Single-residue edits to a minibinder against UDP-N-acetylglucosamine kinase

A glutamate on an exposed strand is the most distinctive residue of this site on UDP-N-acetylglucosamine kinase from Mycobacteriales. It sits among largely nonpolar neighbors, and two arginines and two tyrosines of the 63-residue starting minibinder converge on it. All structures and binding outcomes described here are computer predictions, not measurements.

Target sequence: MIDLGRSFIAETVFSHPSKLDLIRTAHRAGFTVVLHAMLIPEDLAVERVRHRVRAGGHDVPETKVRERHRRLWTPVTDAIALSDVATVYDNSRLRGPRIVARLSGGMTIGSPDWPAWAPEILRSRWPD

Starting binder: MKIRLIYEGPNAERPPDGGLDPETRKRLIEEAAKKLPPGKRAAAVIFLYPEDKEFERIYEVEN

Modelled complex:
């Protein structure tokens, strides 16, 4: 059980848009919300699913992987905007995640460094 | 400062495909725990991965 007087760290996914409720609930409970968003391009999402299938996992059609990935951008953008502090990472690189945006109260600190593959919703909301 | 796993949801044996390698994950989580605001409201630190399968881990942070 989460103690309202103690900080916690959650690792989660945007499997469904209702995951914004985690942020809303944390705010209602009096927490400061600190978000770390790990972004990857659509092609990499497809490749990682293919790797999982080769290792014996369930197959998911490429078109469904792409559709699901595209649908994540709106709730991810909303999550970034709703958080008290957010750090956005490009997690497509072999060398590890790279910070591409820092935000406070939904406003960027400095200029973002969006990767070429970043969707228009992020670029238009927080121009670099 | 101590970090204790208190909840582990489904699919925990297979980390998210869009997530972090184990060593980077450990480092970033530990860094986040160290940078929690002192003397302020408790923080909910959320690491969000792009993934279509359900996954959740929750850690309690104790100073």
């Amino acid at each position: 059980m989460i103690d309202l007087g103690r900080s916690f760290i959650a690792e989660t996914v945007f499997s469904h848009p209702s995951k914004l409720d985690l942020i809303r609930t944390a705010h209602r409970a009096g927490f400061t919300v600190v978000l770390h968003a790990m972004l990857i391009p659509e092609d990499l999402a497809v490749e990682r699913v293919r790797h999982r299938v080769r290792a014996g996992g369930h197959d998911v059609p490429e078109t469904k992987v792409r559709e699901r990935h595209r649908r994540l951008w709106t709730p991810v953008t909303d999550a970034i905007a709703l958080s008290d502090v957010a750090t956005v990472y490009d997690n497509s690189r072999l060398r590890g995640p790279r910070i591409v945006a820092r935000l406070s109260g939904g406003m960027t600190i400095g200029s973002p460094d969006w990767p070429a593959w970043a969707p228009e919703i992020l670029r238009s909301r927080w121009p670099d | 400062m101590k970090i204790r796993l208190i909840y582990e949801g489904p699919n925990a044996e297979r980390p998210p495909d869009g997530g972090l390698d184990p060593e980077t994950r450990k480092r970033l989580i530990e860094e986040a725990a160290k940078k929690l605001p002192p003397g302020k409201r408790a923080a909910a630190v959320i690491f969000l991965y792009p993934e279509d399968k359900e996954f959740e881990r929750i850690y309690e942070v104790e100073n």

The glutamate is target E11, met by binder R25, R57, Y49 and Y59. The binder's second strand lies between two target strands, pairing through its backbone with residues 8–12 on one side and 32–38 on the other. Its third strand pairs with target residues 7–11, while its first helix and nearby loops cover target I9, M38 and P97. Each variant carries one binder edit and is compared with the parent sequence, meaning the best design up to that point.

(1) A42→L changes the start of the second strand, where alanine rests against target R6 and F31 and forms a backbone hydrogen bond with T32. The edit is predicted to be neutral for binding. Leucine keeps these contacts and also reaches target G5, which suggests that there is room for a larger side chain but little to gain from it.

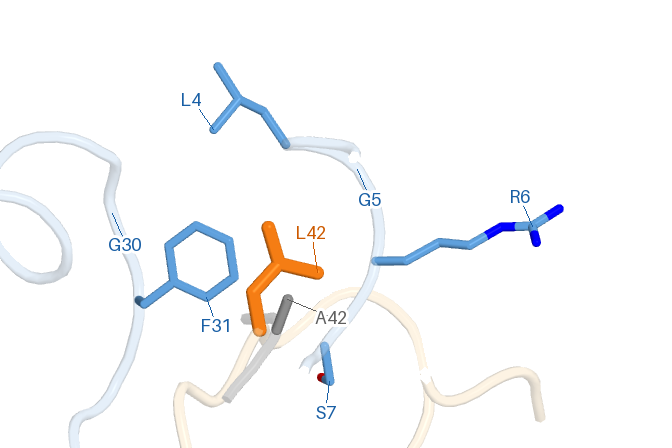
A42→L near target G5, R6 and F31, with the old side chain in gray, the new one in orange and target residues in blue. The close-ups each come from a single predicted structure, whose polar contacts are dashed; the description keeps to bonds found in a majority of the models.

(2) L36→I alters a loop leucine that leans on target S7. The computed verdict is neutral. Isoleucine also meets S7, while binder I29 loses target I9 and binder A42 loses its packing with target R6. A small polar serine probably does little to distinguish two hydrocarbon side chains of equal size.

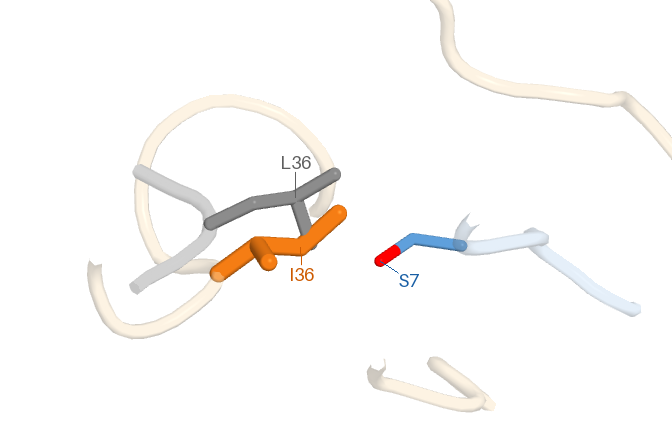
L36→I beside target S7.

(3) E51→L lies in the loop between the second and third strands, where glutamate touches target V13 and forms a salt bridge with R52. Predicted binding is as strong as in the parent sequence. Leucine gives up both contacts and settles against target I40, and binder F55 leaves V13. Either the new nonpolar contact offsets these losses or they matter little.

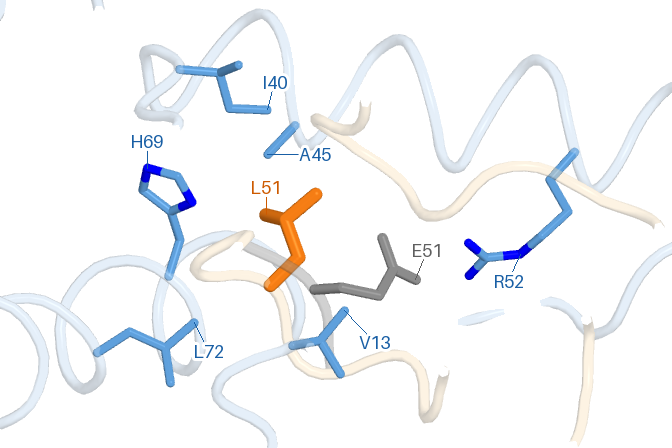
E51→L among target V13, I40 and R52.

(4) E51→M replaces the same glutamate, the partner of target V13 and R52, with a flexible, uncharged chain. All told, the variant is expected to bind no differently. Methionine keeps V13 and loses the salt bridge without finding a new partner, so the charge pair appears dispensable.

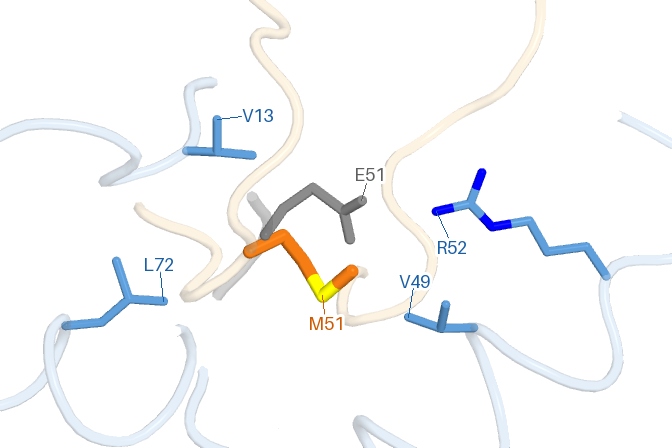
E51→M near target V13 and R52.

(5) L20→V shortens a loop residue that lies against target M38 and P97. In the model, this form performs on a par with the parent sequence. Valine reaches neither residue and only grazes target N91, and binder Y49 stops packing against target E11. The contacts do not explain why these losses carry no evident cost.

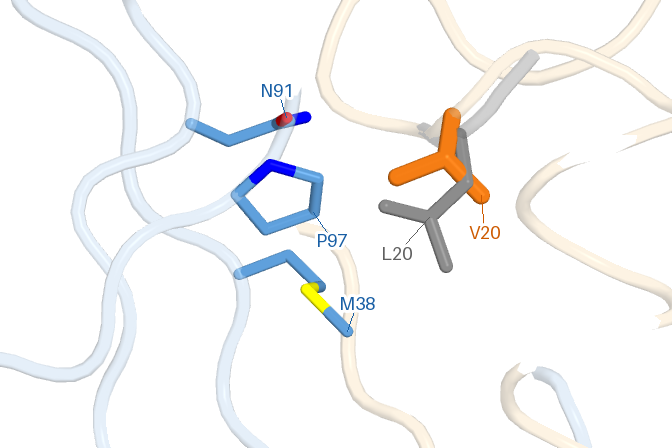
L20→V with target M38, N91 and P97.

(6) K53→Q removes a positive charge from a binder loop close to the similarly charged target R52. The predicted effect on binding is neutral. Glutamine only brushes target V13 and R52. Any repulsion is probably weak, since long charged side chains on a surface can move apart and are screened by water.

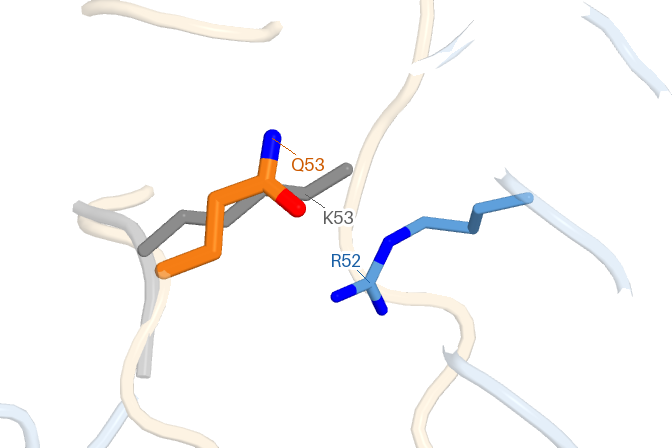
K53→Q beside target R52.

(7) L20→I changes the branching of the leucine that covers target M38 and P97. The modelled result is neither gain nor loss. Isoleucine holds M38 and trades P97 for N91. Together with the valine variant, this suggests that the exact fit at position 20 matters little.

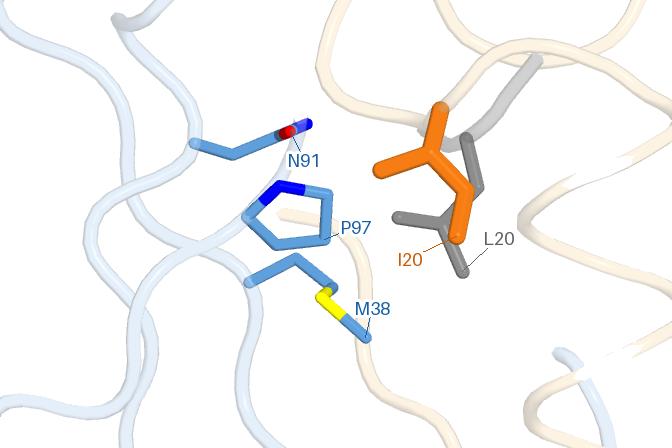
L20→I with target M38, N91 and P97.

(8) L28→K puts a charge in the first helix, where leucine makes only glancing contact with target M38 and P97. Binding is computed to be as strong as in the parent sequence. Lysine just reaches M38, so this position is probably exposed enough to accept a charge. Elsewhere, binder D17 and G18 lose polar links to target R48, R52 and N91, while binder K40 and R41 gain hydrogen bonds to target S7 and A29.

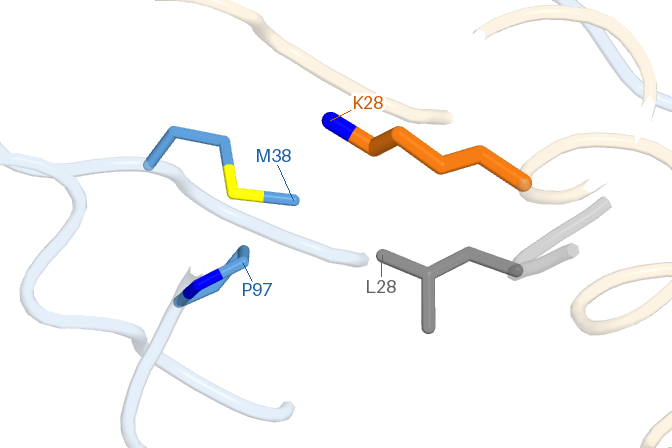
L28→K near target M38 and P97.

(9) I46→L sits in the middle of the second strand, where isoleucine contacts target L22 and L35 and pairs through its backbone with V34 and H36. Overall, the variant is predicted to bind no differently. Leucine instead pairs with target A10 and T12, as binder F47 does in the parent sequence, and lies against H36. Binder R41 now pairs with target T32. The strand appears to have slipped by one residue into a comparably favorable alignment, or register.

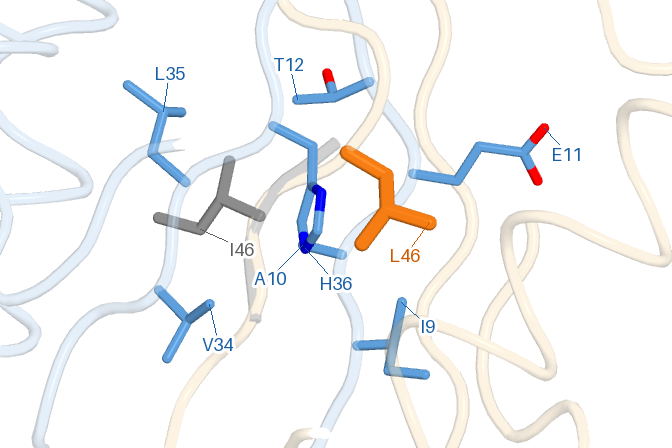
I46→L among target A10, T12, V34, L35 and H36.

(10) R57→K changes a third-strand arginine that forms both a backbone hydrogen bond and a salt bridge with target E11. Its predicted performance is level with the parent sequence. Lysine keeps only the backbone bond, and binder I46 loses target L22. With several binder side chains around E11, one salt bridge may be redundant.

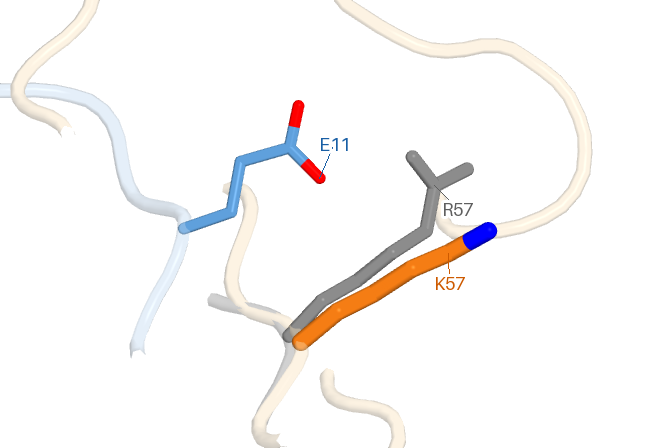
R57→K beside target E11.

(11) E51→Q substitutes an amide for the acid that contacts target V13 and R52. The edit is computed to be neutral for binding. Glutamine keeps V13 but cannot form the salt bridge, and binder P50 picks up target H69. Removing the charge with almost no change in shape is further evidence that it contributes little.

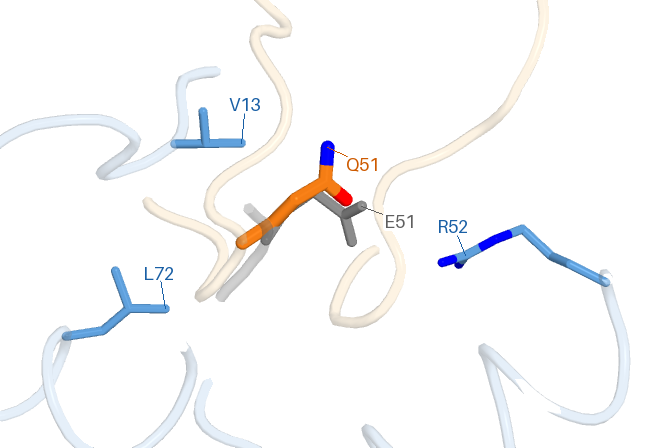
E51→Q near target V13 and R52.

(12) E51→Y places an aromatic ring where glutamate meets target V13 and R52. The predicted verdict is again neutral. Tyrosine rests on V13, and neighboring binder D52 takes up a salt bridge with target R52, while binder A42, I46 and F47 each lose a packing contact. The loop seems able to accommodate bulk without profiting from it.

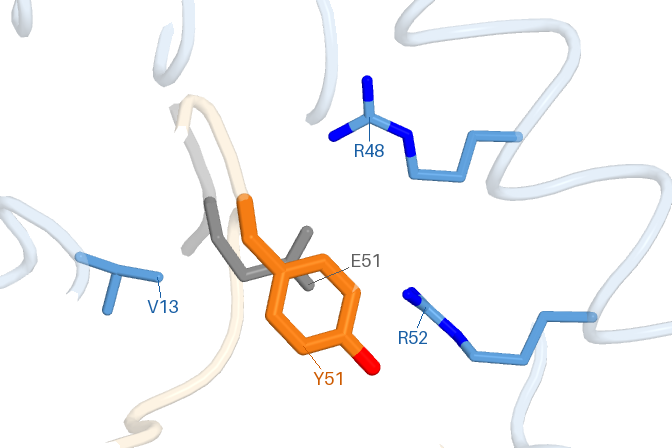
E51→Y near target V13, R48 and R52.

(13) E62→F removes the glutamate near the binder's C-terminus that lies along target R6 and pairs with its charge. Modelled binding is as strong as in the parent sequence. Phenylalanine finds no lasting partner on the target, and contacts elsewhere are exchanged, with binder L28 replacing L20 against target M38. A salt bridge at this frayable end of a strand is probably worth little.

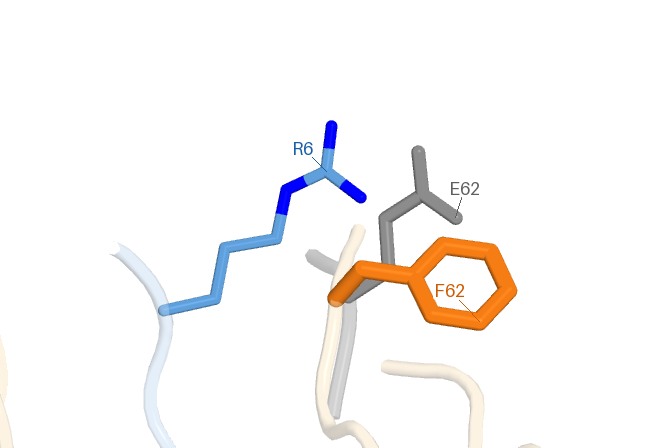
E62→F beside target R6.

(14) E60→Q neutralizes a third-strand glutamate that forms a salt bridge with target R6 but also lies near the negatively charged D3. On balance, the variant is expected to bind no differently. Glutamine stays against R6 and hydrogen-bonds to the target backbone at D3 and S7, while binder D17 and G19 lose polar contacts. Losing an attraction and a repulsion together may roughly cancel.

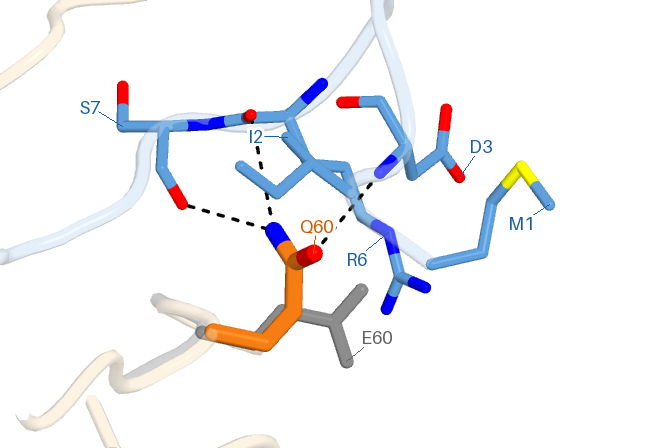
E60→Q among target D3, R6 and S7.

(15) E56→M changes a third-strand glutamate that only skims target E11 and T12. This form is predicted to perform better than the parent sequence and is carried forward. Methionine lies against T12, and binder K53 no longer sits close to target R52. The likely benefit is that a nonpolar chain covers the threonine while a negative charge leaves the vicinity of E11. The K53 movement is a less likely cause, because removing that charge in variant 6 is neutral.

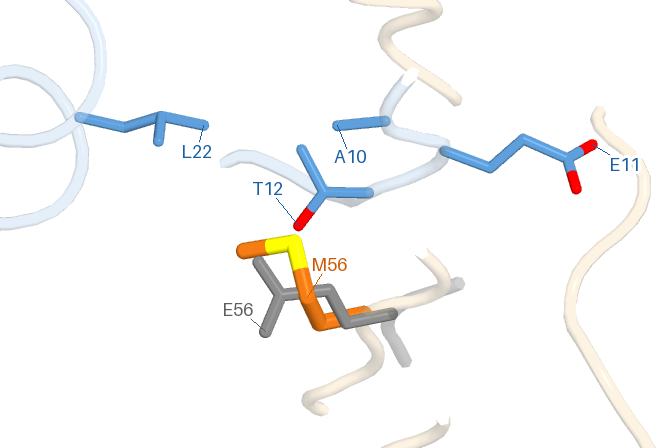
E56→M near target A10, E11, T12 and L22.

(16) A32→I, made on the parent sequence that now includes M56, enlarges a first-helix alanine in marginal contact with target H36. The predicted effect on binding is neutral. Isoleucine engages target I9 and H36, but binder I29 loses target I9 and E11, and binder L36 loses target S7. The added bulk seems to redistribute the helix's contacts without improving them.

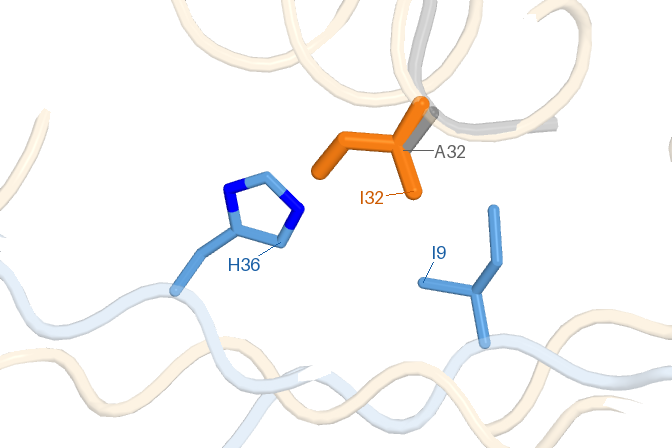
A32→I with target I9 and H36.

(17) L48→Y changes a second-strand leucine that nestles among target T12, V13, F14, L35 and V76 and pairs through its backbone with H36 and M38. The computed verdict is a gain, and the variant becomes the parent sequence. Tyrosine does not occupy the leucine's place. The strand shifts by one residue, so Y48 pairs with target T12 and F14, lies against E11 and M38, and hydrogen-bonds to E11, much as Y49 did before.

In this register, binder F47 takes over much of the leucine's site. Binder Y49 enters a pocket lined by target F14, L39, H69, L72, W73 and V76, where it also hydrogen-bonds to the backbone. The gain plausibly comes from filling that pocket while keeping a tyrosine at E11. A shift alone may not suffice, since the apparent slip in variant 9 is neutral.

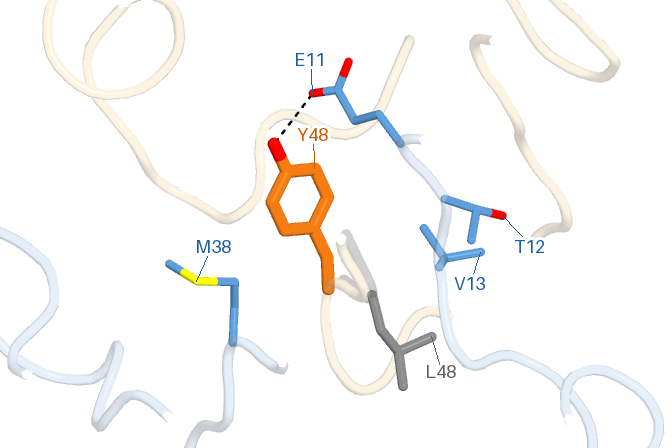
L48→Y with target E11, T12, V13 and M38, with the old binder laid onto the new pose.

(18) E51→D shortens the loop glutamate, which still touches target V13 and pairs with R52 in the shifted pose. Predicted binding is as strong as in the parent sequence. Aspartate keeps V13 but loses the salt bridge, and binder I29 and V61 gain packing contacts with target I9 and S7. As with the other edits at position 51, the link to R52 appears unnecessary.

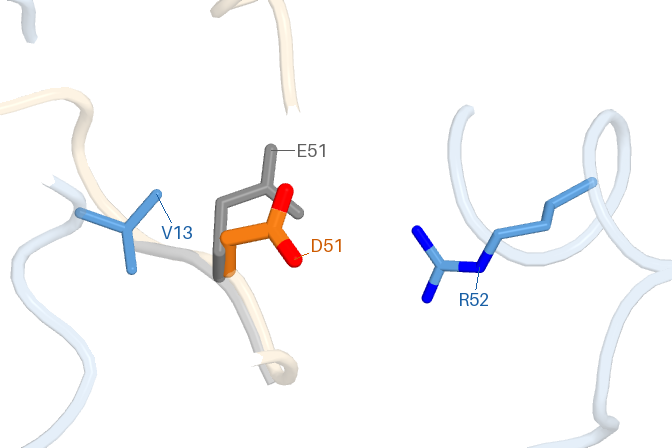
E51→D near target V13 and R52.

(19) Y48→K replaces the tyrosine that hydrogen-bonds to target E11 and lies against both E11 and M38. All told, the variant is predicted to bind more weakly, and tyrosine is retained. Lysine preserves the backbone pairing with target T12 and F14 and forms a salt bridge with E11, but loses M38. The charge pair probably cannot replace a ring that covers the methionine, particularly with binder R25 and R57 already near E11.

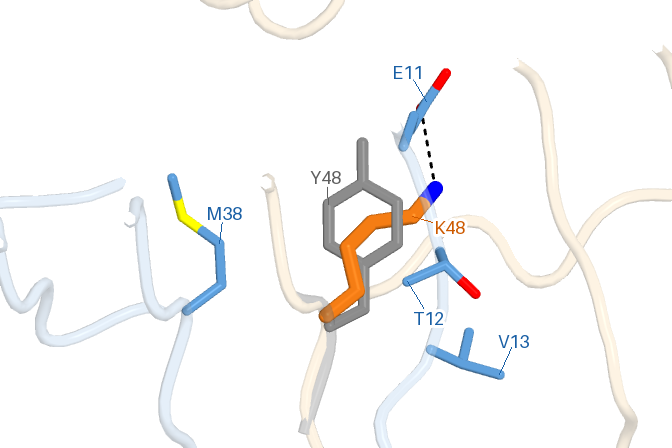
Y48→K with target E11, T12, V13 and M38.

The best design overall is L48→Y/E56→M. It is predicted to bind better than the starting binder, and its interface is modelled with confidence.

Final binder: MKIRLIYEGPNAERPPDGGLDPETRKRLIEEAAKKLPPGKRAAAVIFYYPEDKEFMRIYEVEN

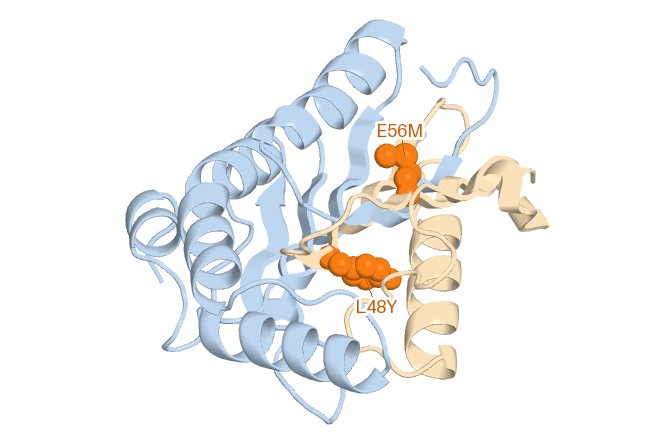
The final complex, with the target in pale blue, the binder in pale orange and the side chains at positions 48 and 56 as orange spheres.

The predictions favor a binder built on backbone pairing, with its second strand running between target residues 8–14 and 32–38 and its third strand alongside target residues 7–11. In the preferred register, binder V45 and F47 supply nonpolar side chains toward target L22, L35 and F14, and Y49 fills the pocket near W73, although these roles are read from the structure and not tested by edits in that register. Position 48 favors tyrosine, which can both hydrogen-bond to target E11 and cover M38. Position 56 favors an uncharged, nonpolar chain such as methionine against target T12.

The predictions argue against lysine at position 48, despite its salt bridge, and against glutamate at position 56. They give little reason to refine the individual charges at binder positions 51, 53, 57, 60 and 62, or to add bulk at 32 and 42. Because the central strand can slip, any edit within it should be judged by where the whole strand settles.